The target was the DNA sulfur modification protein DndE: MGFRLKTSIQTKEIFEELGSRMNLKPFALCKLAISISLSNSEPIENYESIDNNGLELNRQTITNQYDTLFKTLLEQHAGRHLSDDEYFPNQVKLHIDRGALMLKNRYNYSSNLEHFITQIVQENNNL

The starting binder was a nanobody (VHH), numbered sequentially along its chain: EVQLVESGGGVVQPGGSLRLSCVASRIDIRYFAMAWYRQTPGNQRDWLATIRPSGKPKYADSVKGRFTVSRDNAKNTVYLQMNSLRPEDTALYYCRDSLFGYWGQGTLVTVSS

Folding the sequences together gives this model.
Amino acid sequence: MGFRLKTSIQTKEIFEELGSRMNLKPFALCKLAISISLSNSEPIENYESIDNNGLELNRQTITNQYDTLFKTLLEQHAGRHLSDDEYFPNQVKLHIDRGALMLKNRYNYSSNLEHFITQIVQENNNL
Amino acid sequence: EVQLVESGGGVVQPGGSLRLSCVASRIDIRYFAMAWYRQTPGNQRDWLATIRPSGKPKYADSVKGRFTVSRDNAKNTVYLQMNSLRPEDTALYYCRDSLFGYWGQGTLVTVSS
Repeated sequence: MGFRLKTSIQTKEIFEELGSRMNLKPFALCKLAISISLSNSEPIENYESIDNNGLELNRQTITNQYDTLFKTLLEQHAGRHLSDDEYFPNQVKLHIDRGALMLKNRYNYSSNLEHFITQIVQENNNL
Repeated sequence: EVQLVESGGGVVQPGGSLRLSCVASRIDIRYFAMAWYRQTPGNQRDWLATIRPSGKPKYADSVKGRFTVSRDNAKNTVYLQMNSLRPEDTALYYCRDSLFGYWGQGTLVTVSS
């Protein structure tokens, strides 16, 4: 059973940029990245991650009490059962890395996402 | 919306060469792999080549040594240089992004005597 994963260096750079601009922590960005990657019907096995030289993240920090839910969602996306090692770290890492690039692209080419995120951040800072 | 546009197809004699281009819009190809596929009528699309962000290529055995994939990130463009073309290379050629999985409309290559 895997307990840690390393993202690509690209994911680390994306999360540093977006985390600063949206005032979000890496583990929140992980959840967003997984969520947007799961909305993409392209099989995750077709995505090629470049390296393991990025952020090191703990399984508990990423999934915590929702680990079974995450596994179910990834299995639903894959259309098959995933062994534990195939689920974590392998497919979770791929979904994080693919999702990070999807977030970066949406941020760069969509003012609506930028405005939405900025408003949420500003409102939360005044609580 | 992401758009991929292939061009450079045409009619060429066996042994000839063609260079295909794939121009991407509303996606930055710098950060992910791009791939070339081809399709003949009645068959599935066959993977041919992949170009990684690093610039390192990967090829299907059927085209290794004859085809060269490359990228020009400044033009947001991927190329497929096809040399020593054979009649069995006749197909509709597609590029695909590895991030969203979009396809272009394809460009037709015909190799005929």

All structures and binding outcomes here came from computation rather than measurement.

## Round 1: P53R

Against DndE, P53R made for an essentially unchanged binder in the prediction. Pro53, in CDR2, had rested against target Ile50. Arginine kept that contact, leaned on target Glu48 and hydrogen-bonded to it through the backbone, while binder Tyr102 gained a hydrogen bond to target Arg106. These additions brought no evident benefit, so the starting design remained the parent sequence, the best so far and the basis for the next round.

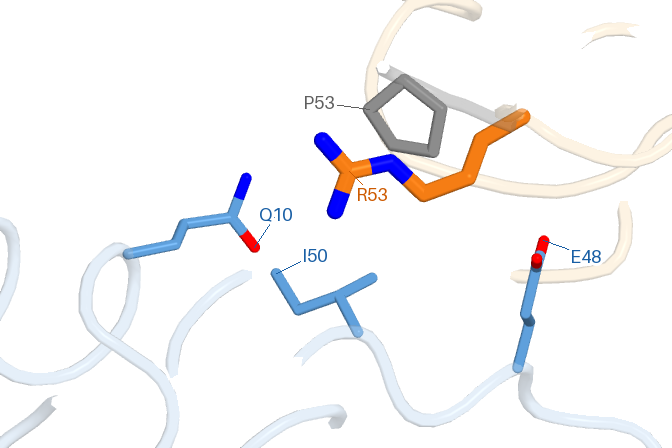
P53R near target Gln10, Glu48 and Ile50, with the old side chain gray, the new one orange and target residues blue. Throughout, dashed lines are the polar contacts of just the one model drawn; the text goes by what most predictions agree on, which may be fewer bonds.

## Round 2: F32Y and G101Y

There was reason to expect that F32Y with G101Y made binding weaker. In the parent sequence, Phe32 in CDR1 had no steady contact, and Gly101 in CDR3 only grazed target Glu42. The variant could not be placed reliably on the target, so contacts could not explain the loss or assign it to either tyrosine. The pair was set aside.

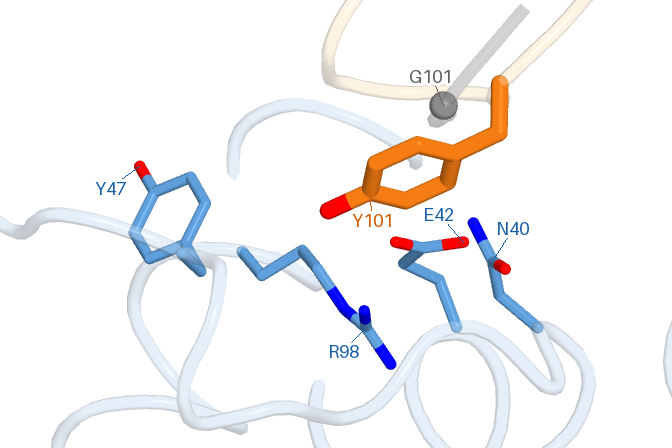
G101Y with target Asn40, Glu42, Tyr47 and Arg98.

## Round 3: D28S, F32V and L99Y

Relative to the parent sequence, D28S, F32V and L99Y together seemed to leave predicted complex formation unaffected. In CDR1, Ser28 brushed target Asn105 and Tyr109 as aspartate had, and Val32 stayed unengaged.

In CDR3, Leu99 had made a backbone hydrogen bond to target Asn40 and nestled against Arg98, Leu101 and Met102. The larger Tyr99 lay against target Tyr47 and Glu48 instead. Binder Phe100 took over the contacts with Asn40, Arg98 and Leu101 while releasing Asn105, a handover that may explain the even result. Nothing was carried forward.

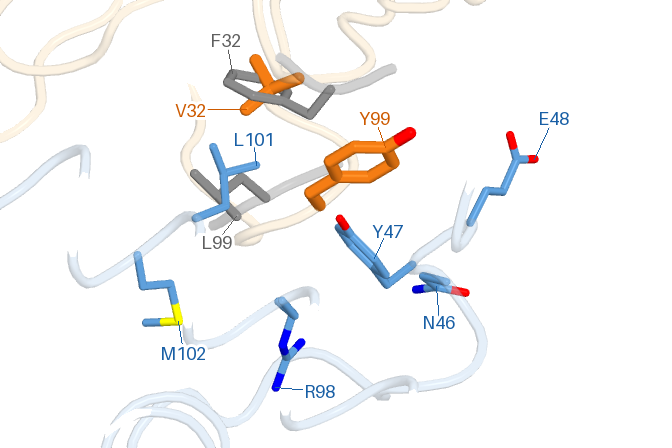
L99Y and F32V with target Asn46, Tyr47, Glu48, Arg98, Leu101 and Met102.

## Round 4: F100N

With F100N included, the binder was predicted to fall far short of the parent sequence. Phe100, in CDR3, had covered Met102 and Asn105 on a target helix, and the asparagine variant had no dependable binding position. A small polar amide shields methionine poorly, so this position probably needed nonpolar bulk. Phe100 stayed.

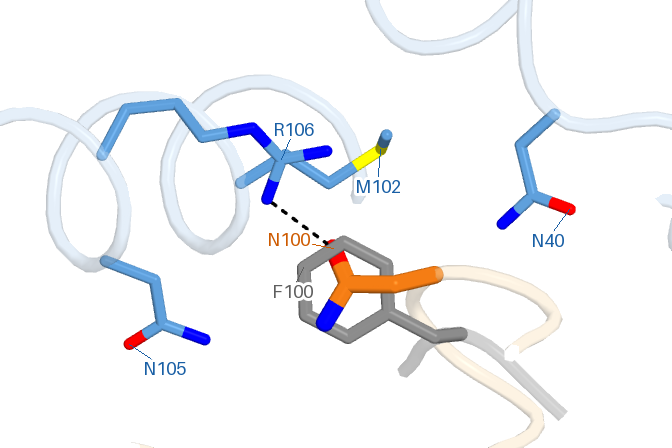
F100N with target Asn40, Met102, Asn105 and Arg106.

## Round 5: F32L, R52Y and S98L

The binder with F32L, R52Y and S98L was a much weaker predicted hit than the parent sequence. Phe32 had been unengaged and Ser98, in CDR3, had only skimmed target Tyr47, but Arg52 in CDR2 had formed a salt bridge with target Glu48. Tyrosine cannot supply that positive charge, making R52Y a plausible culprit. With simultaneous substitutions and no trustworthy model of the complex, that remained a guess. All were dropped.

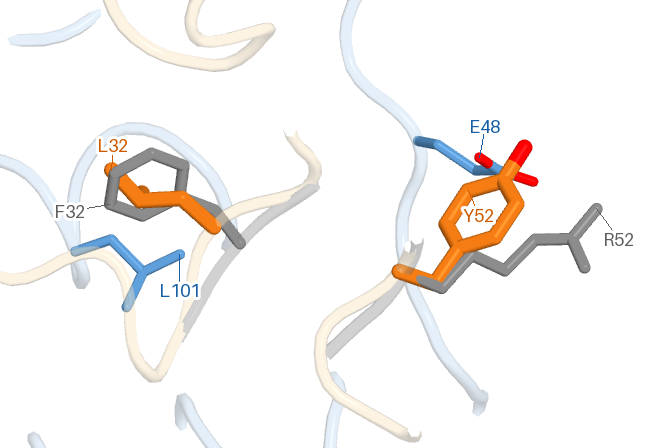
R52Y and F32L laid onto the earlier design's pose, with target Glu48 and Leu101.

## Round 6: R96Y

Against the target, R96Y made for a binder of about the same predicted strength. Arg96, at the base of CDR3, had formed a salt bridge with Glu42 in a target loop. Tyrosine lay against the same glutamate and hydrogen-bonded to it, suggesting that a long, neutral donor could stand in for the charge. With no gain, Arg96 was retained.

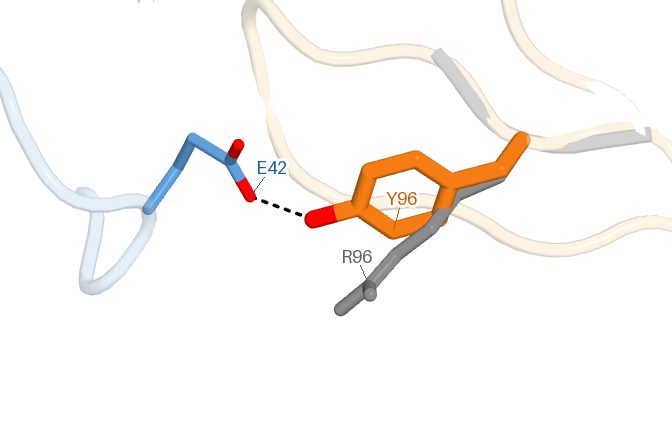
R96Y with target Glu42, the old binder laid onto the new pose.

## Round 7: R96S

There was reason to expect that R96S made binding much weaker. Serine could not reproduce the salt bridge to target Glu42, and the variant's placement became uncertain. It carries a hydroxyl, as tyrosine does, but close to the backbone, so it probably lacked the reach. The parent sequence stood.

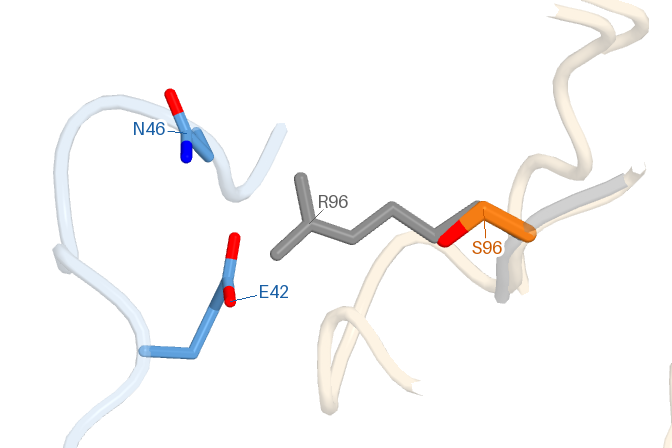
R96S laid onto the earlier design's pose, with target Glu42 and Asn46.

## Round 8: R96N

Relative to the parent sequence, R96N seemed to disfavor complex formation in the prediction, though less severely than serine. Again the charge pairing with target Glu42 was removed, and no convincing arrangement emerged. Asparagine can donate hydrogen bonds but is much shorter than arginine or tyrosine, so the series suggested that length mattered more than charge here. Arg96 stayed.

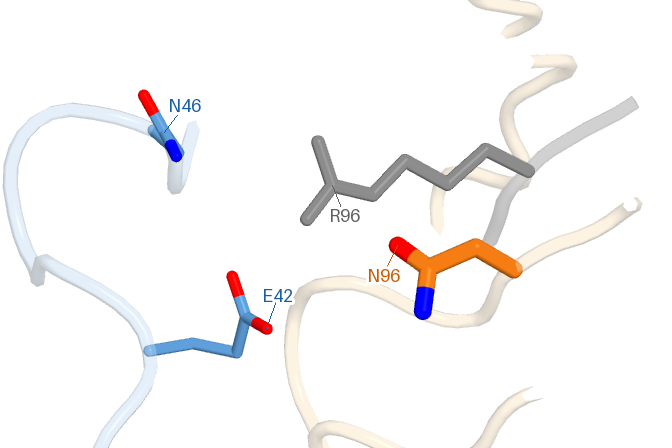
R96N with target Glu42 and Asn46.

## Round 9: R26L, L99Y and F100Y

With R26L, L99Y and F100Y included, the binder was expected to underperform the parent sequence by a wide margin. Arg26, in CDR1, had hydrogen-bonded through its backbone to target Asn105 and also to the backbone of Tyr109. Leucine offers no side-chain donor, and the tyrosines replaced both CDR3 residues covering target Met102.

The complex could not be modelled with confidence. Tyr99 had been tolerated in round 3, but alongside Phe100, so no single substitution could be blamed. None was kept.

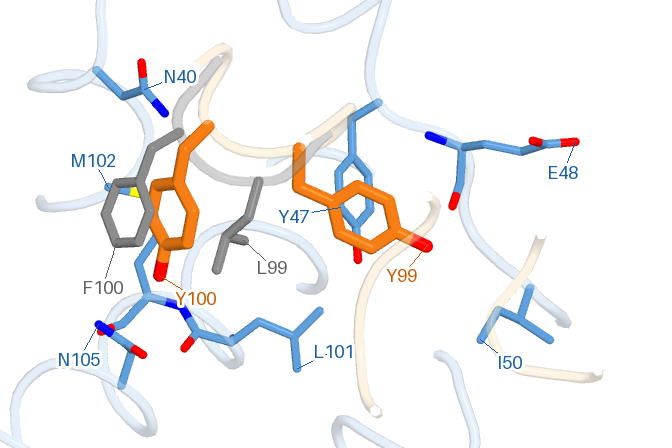
L99Y and F100Y laid onto the earlier design's pose, with target Asn40, Tyr47, Glu48, Ile50, Leu101, Met102 and Asn105.

## Round 10: F32Y, L99V and G101Y

The binder with F32Y, L99V and G101Y was a stronger predicted hit than the parent sequence. Unlike phenylalanine, Tyr32 settled against target Leu101 and hydrogen-bonded to its backbone, while binder Tyr31 lost its contact there. Val99 preserved the contacts of leucine and added target Tyr47. Where glycine had offered almost nothing, Tyr101 spread across target Asn40, Glu42 and Arg98.

The same tyrosines had fared worse in round 2, so L99V made the difference in their presence, perhaps because the smaller valine left room for the rings. Valine was never tested alone. This variant became the parent sequence.

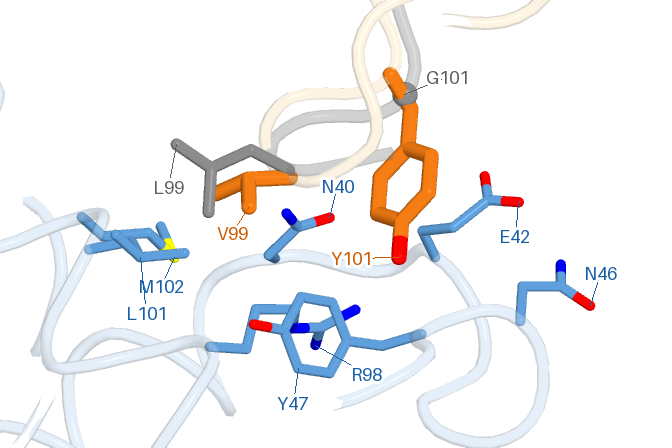
L99V and G101Y with target Asn40, Glu42, Asn46, Tyr47, Arg98, Leu101 and Met102.

## Round 11: Y32H

Against the target, Y32H made for a worse binder in the prediction. Histidine lost both the packing and the hydrogen bond at target Leu101. Binder Tyr31 returned to that leucine, and Val99 let go of target Tyr47. Since phenylalanine and valine had also been unengaged at position 32, the far-reaching hydroxyl of tyrosine probably secured the contact. Tyr32 was retained.

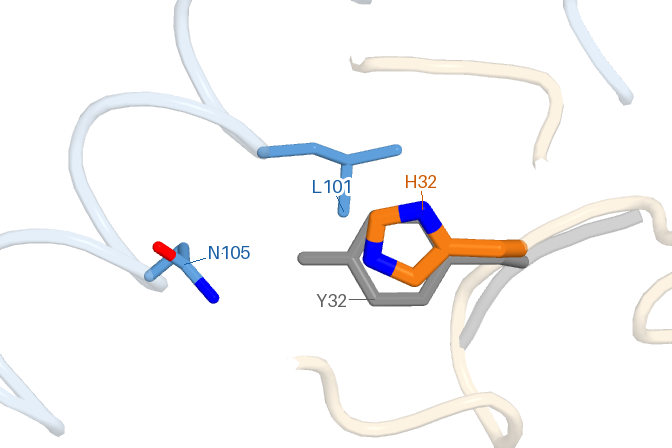
Y32H with target Leu101 and Asn105.

## Round 12: S54D

There was reason to expect that S54D made binding stronger. Neither serine nor aspartate at this CDR2 position touched the target steadily, but nearby Arg52 gained a hydrogen bond to the backbone of target Ile50. Aspartate may have steadied the loop or oriented the arginine, although its own contacts offered no explanation. S54D joined the parent sequence.

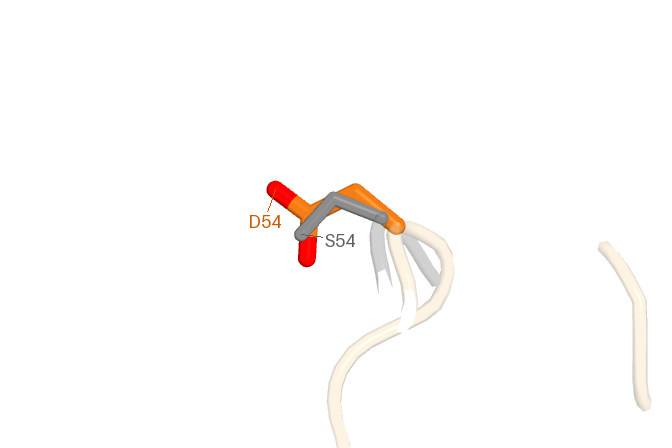
S54D, with no target residue close enough to be drawn.

## Round 13: R52F

Relative to the parent sequence, R52F seemed to disfavor predicted complex formation. Phenylalanine still lay against target Glu48 and Ile50, but the salt bridge to the former and the hydrogen bond to the latter's backbone were gone. This target loop apparently favored a charged donor over packing alone, consistent with the suspicion about R52Y in round 5. Arg52 stayed.

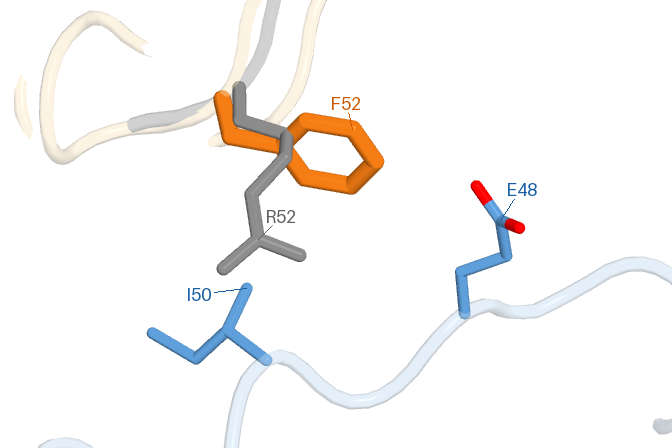
R52F with target Glu48 and Ile50.

## Round 14: Y31W

With Y31W included, the binder was predicted to outbind the parent sequence. By this stage Tyr31, in CDR1, was held only by a backbone hydrogen bond to target Gln10. Tryptophan kept that bond and fitted against Gln10, Ile14, Leu101 and Lys104 on the target's helices. Its broader ring probably buried more nonpolar surface, including the carbon chains of the glutamine and lysine. Y31W was carried forward.

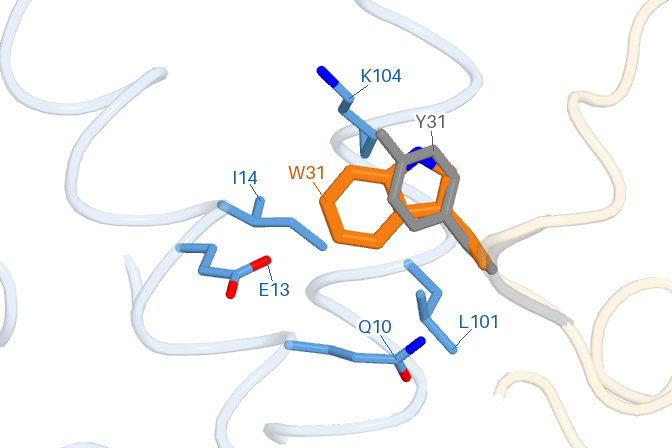
Y31W with target Gln10, Glu13, Ile14, Leu101 and Lys104.

## Round 15: S98L and F100L

The binder with S98L and F100L was a stronger predicted hit than the parent sequence. Leu98 only skimmed target Tyr47, as serine had, and Leu100 covered target Met102 and Asn105, as phenylalanine had. Position 100 evidently did not require an aromatic ring.

The contact changes lay elsewhere. Binder Trp31 reached target Glu13, and Tyr101 gained a hydrogen bond and renewed packing with target Arg98, while Val99 released target Asn40, Tyr47 and Met102. CDR3 may have settled more favorably, but neither leucine could be credited separately. Both entered the parent sequence.

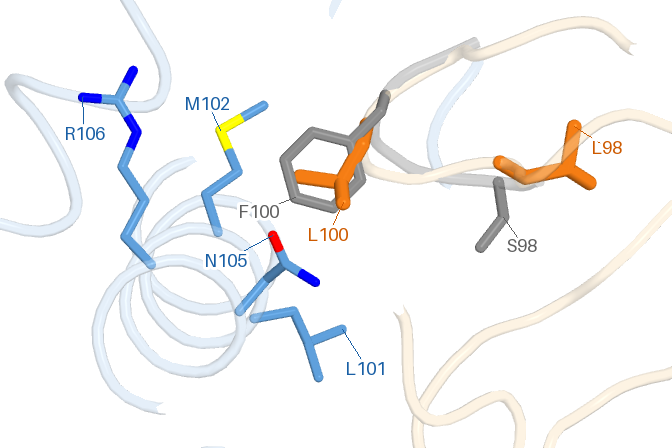
F100L and S98L with target Leu101, Met102, Asn105 and Arg106.

## Round 16: D28W, P53K and L100G

Against the target, D28W, P53K and L100G made for a far worse predicted binder. Asp28 had only grazed target Tyr109, Pro53 had rested on Ile50, and Leu100 had covered Met102 and Asn105. The variant had no reliable placement. Glycine removed the nonpolar side chain at position 100, echoing round 4, though the other substitutions could have contributed. All were discarded.

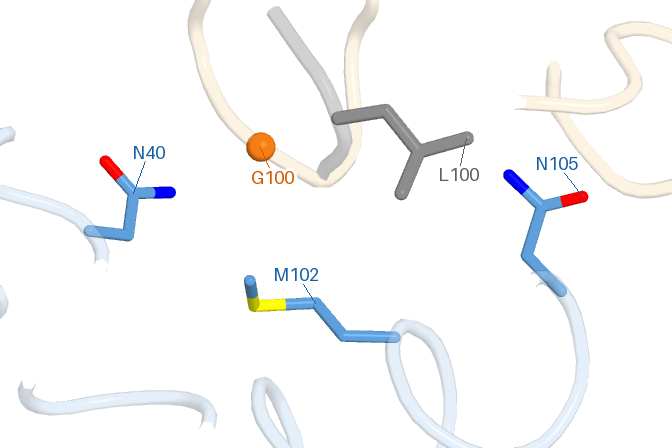
L100G with target Asn40, Met102 and Asn105.

## What the predictions favored

The best design came from round 15 and carried Y31W, F32Y, S54D, S98L, L99V, F100L and G101Y. It was predicted to bind far better than the start, with a confidently modelled interface.

Its sequence was: EVQLVESGGGVVQPGGSLRLSCVASRIDIRWYAMAWYRQTPGNQRDWLATIRPDGKPKYADSVKGRFTVSRDNAKNTVYLQMNSLRPEDTALYYCRDLVLYYWGQGTLVTVSS

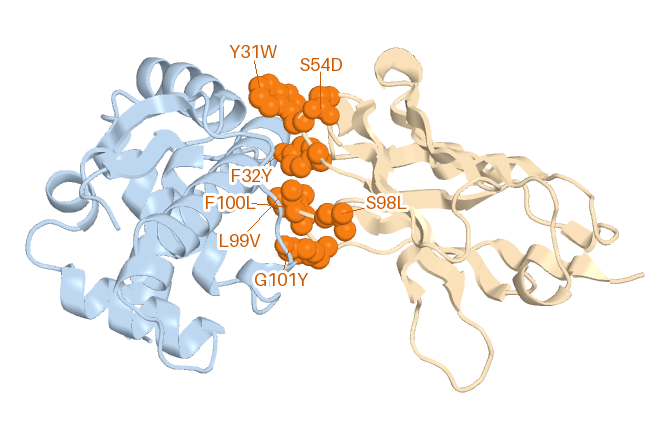
The whole final complex, with the target pale blue, the binder pale orange and side chains differing from the start as orange spheres.

On the target's helices, the predictions favored broad coverage around Leu101 and Met102. That meant a large aromatic at binder position 31, reaching toward target Ile14, and tyrosine at 32, bonding to the backbone of target Leu101 and Asn105. In CDR3 it meant nonpolar leucine or phenylalanine at 100, and compact valine at 99 accompanying Tyr101, which lay across target Asn40, Glu42 and Arg98. Binder Arg26, never changed alone, held target Asn105 and Tyr109.

On the target's acidic loops, the predictions favored long hydrogen-bond donors: arginine or tyrosine at binder position 96 for Glu42, and arginine at 52 for Glu48, joined in the final model by Lys58. Binder Asp54 helped, perhaps indirectly, and finally lay with Pro53 against target Ile50.

The choices to avoid were short side chains at 96, a small or polar residue at 100, an uncharged aromatic at 52, histidine at 32, and tyrosines at both 32 and 101 while Leu99 remained.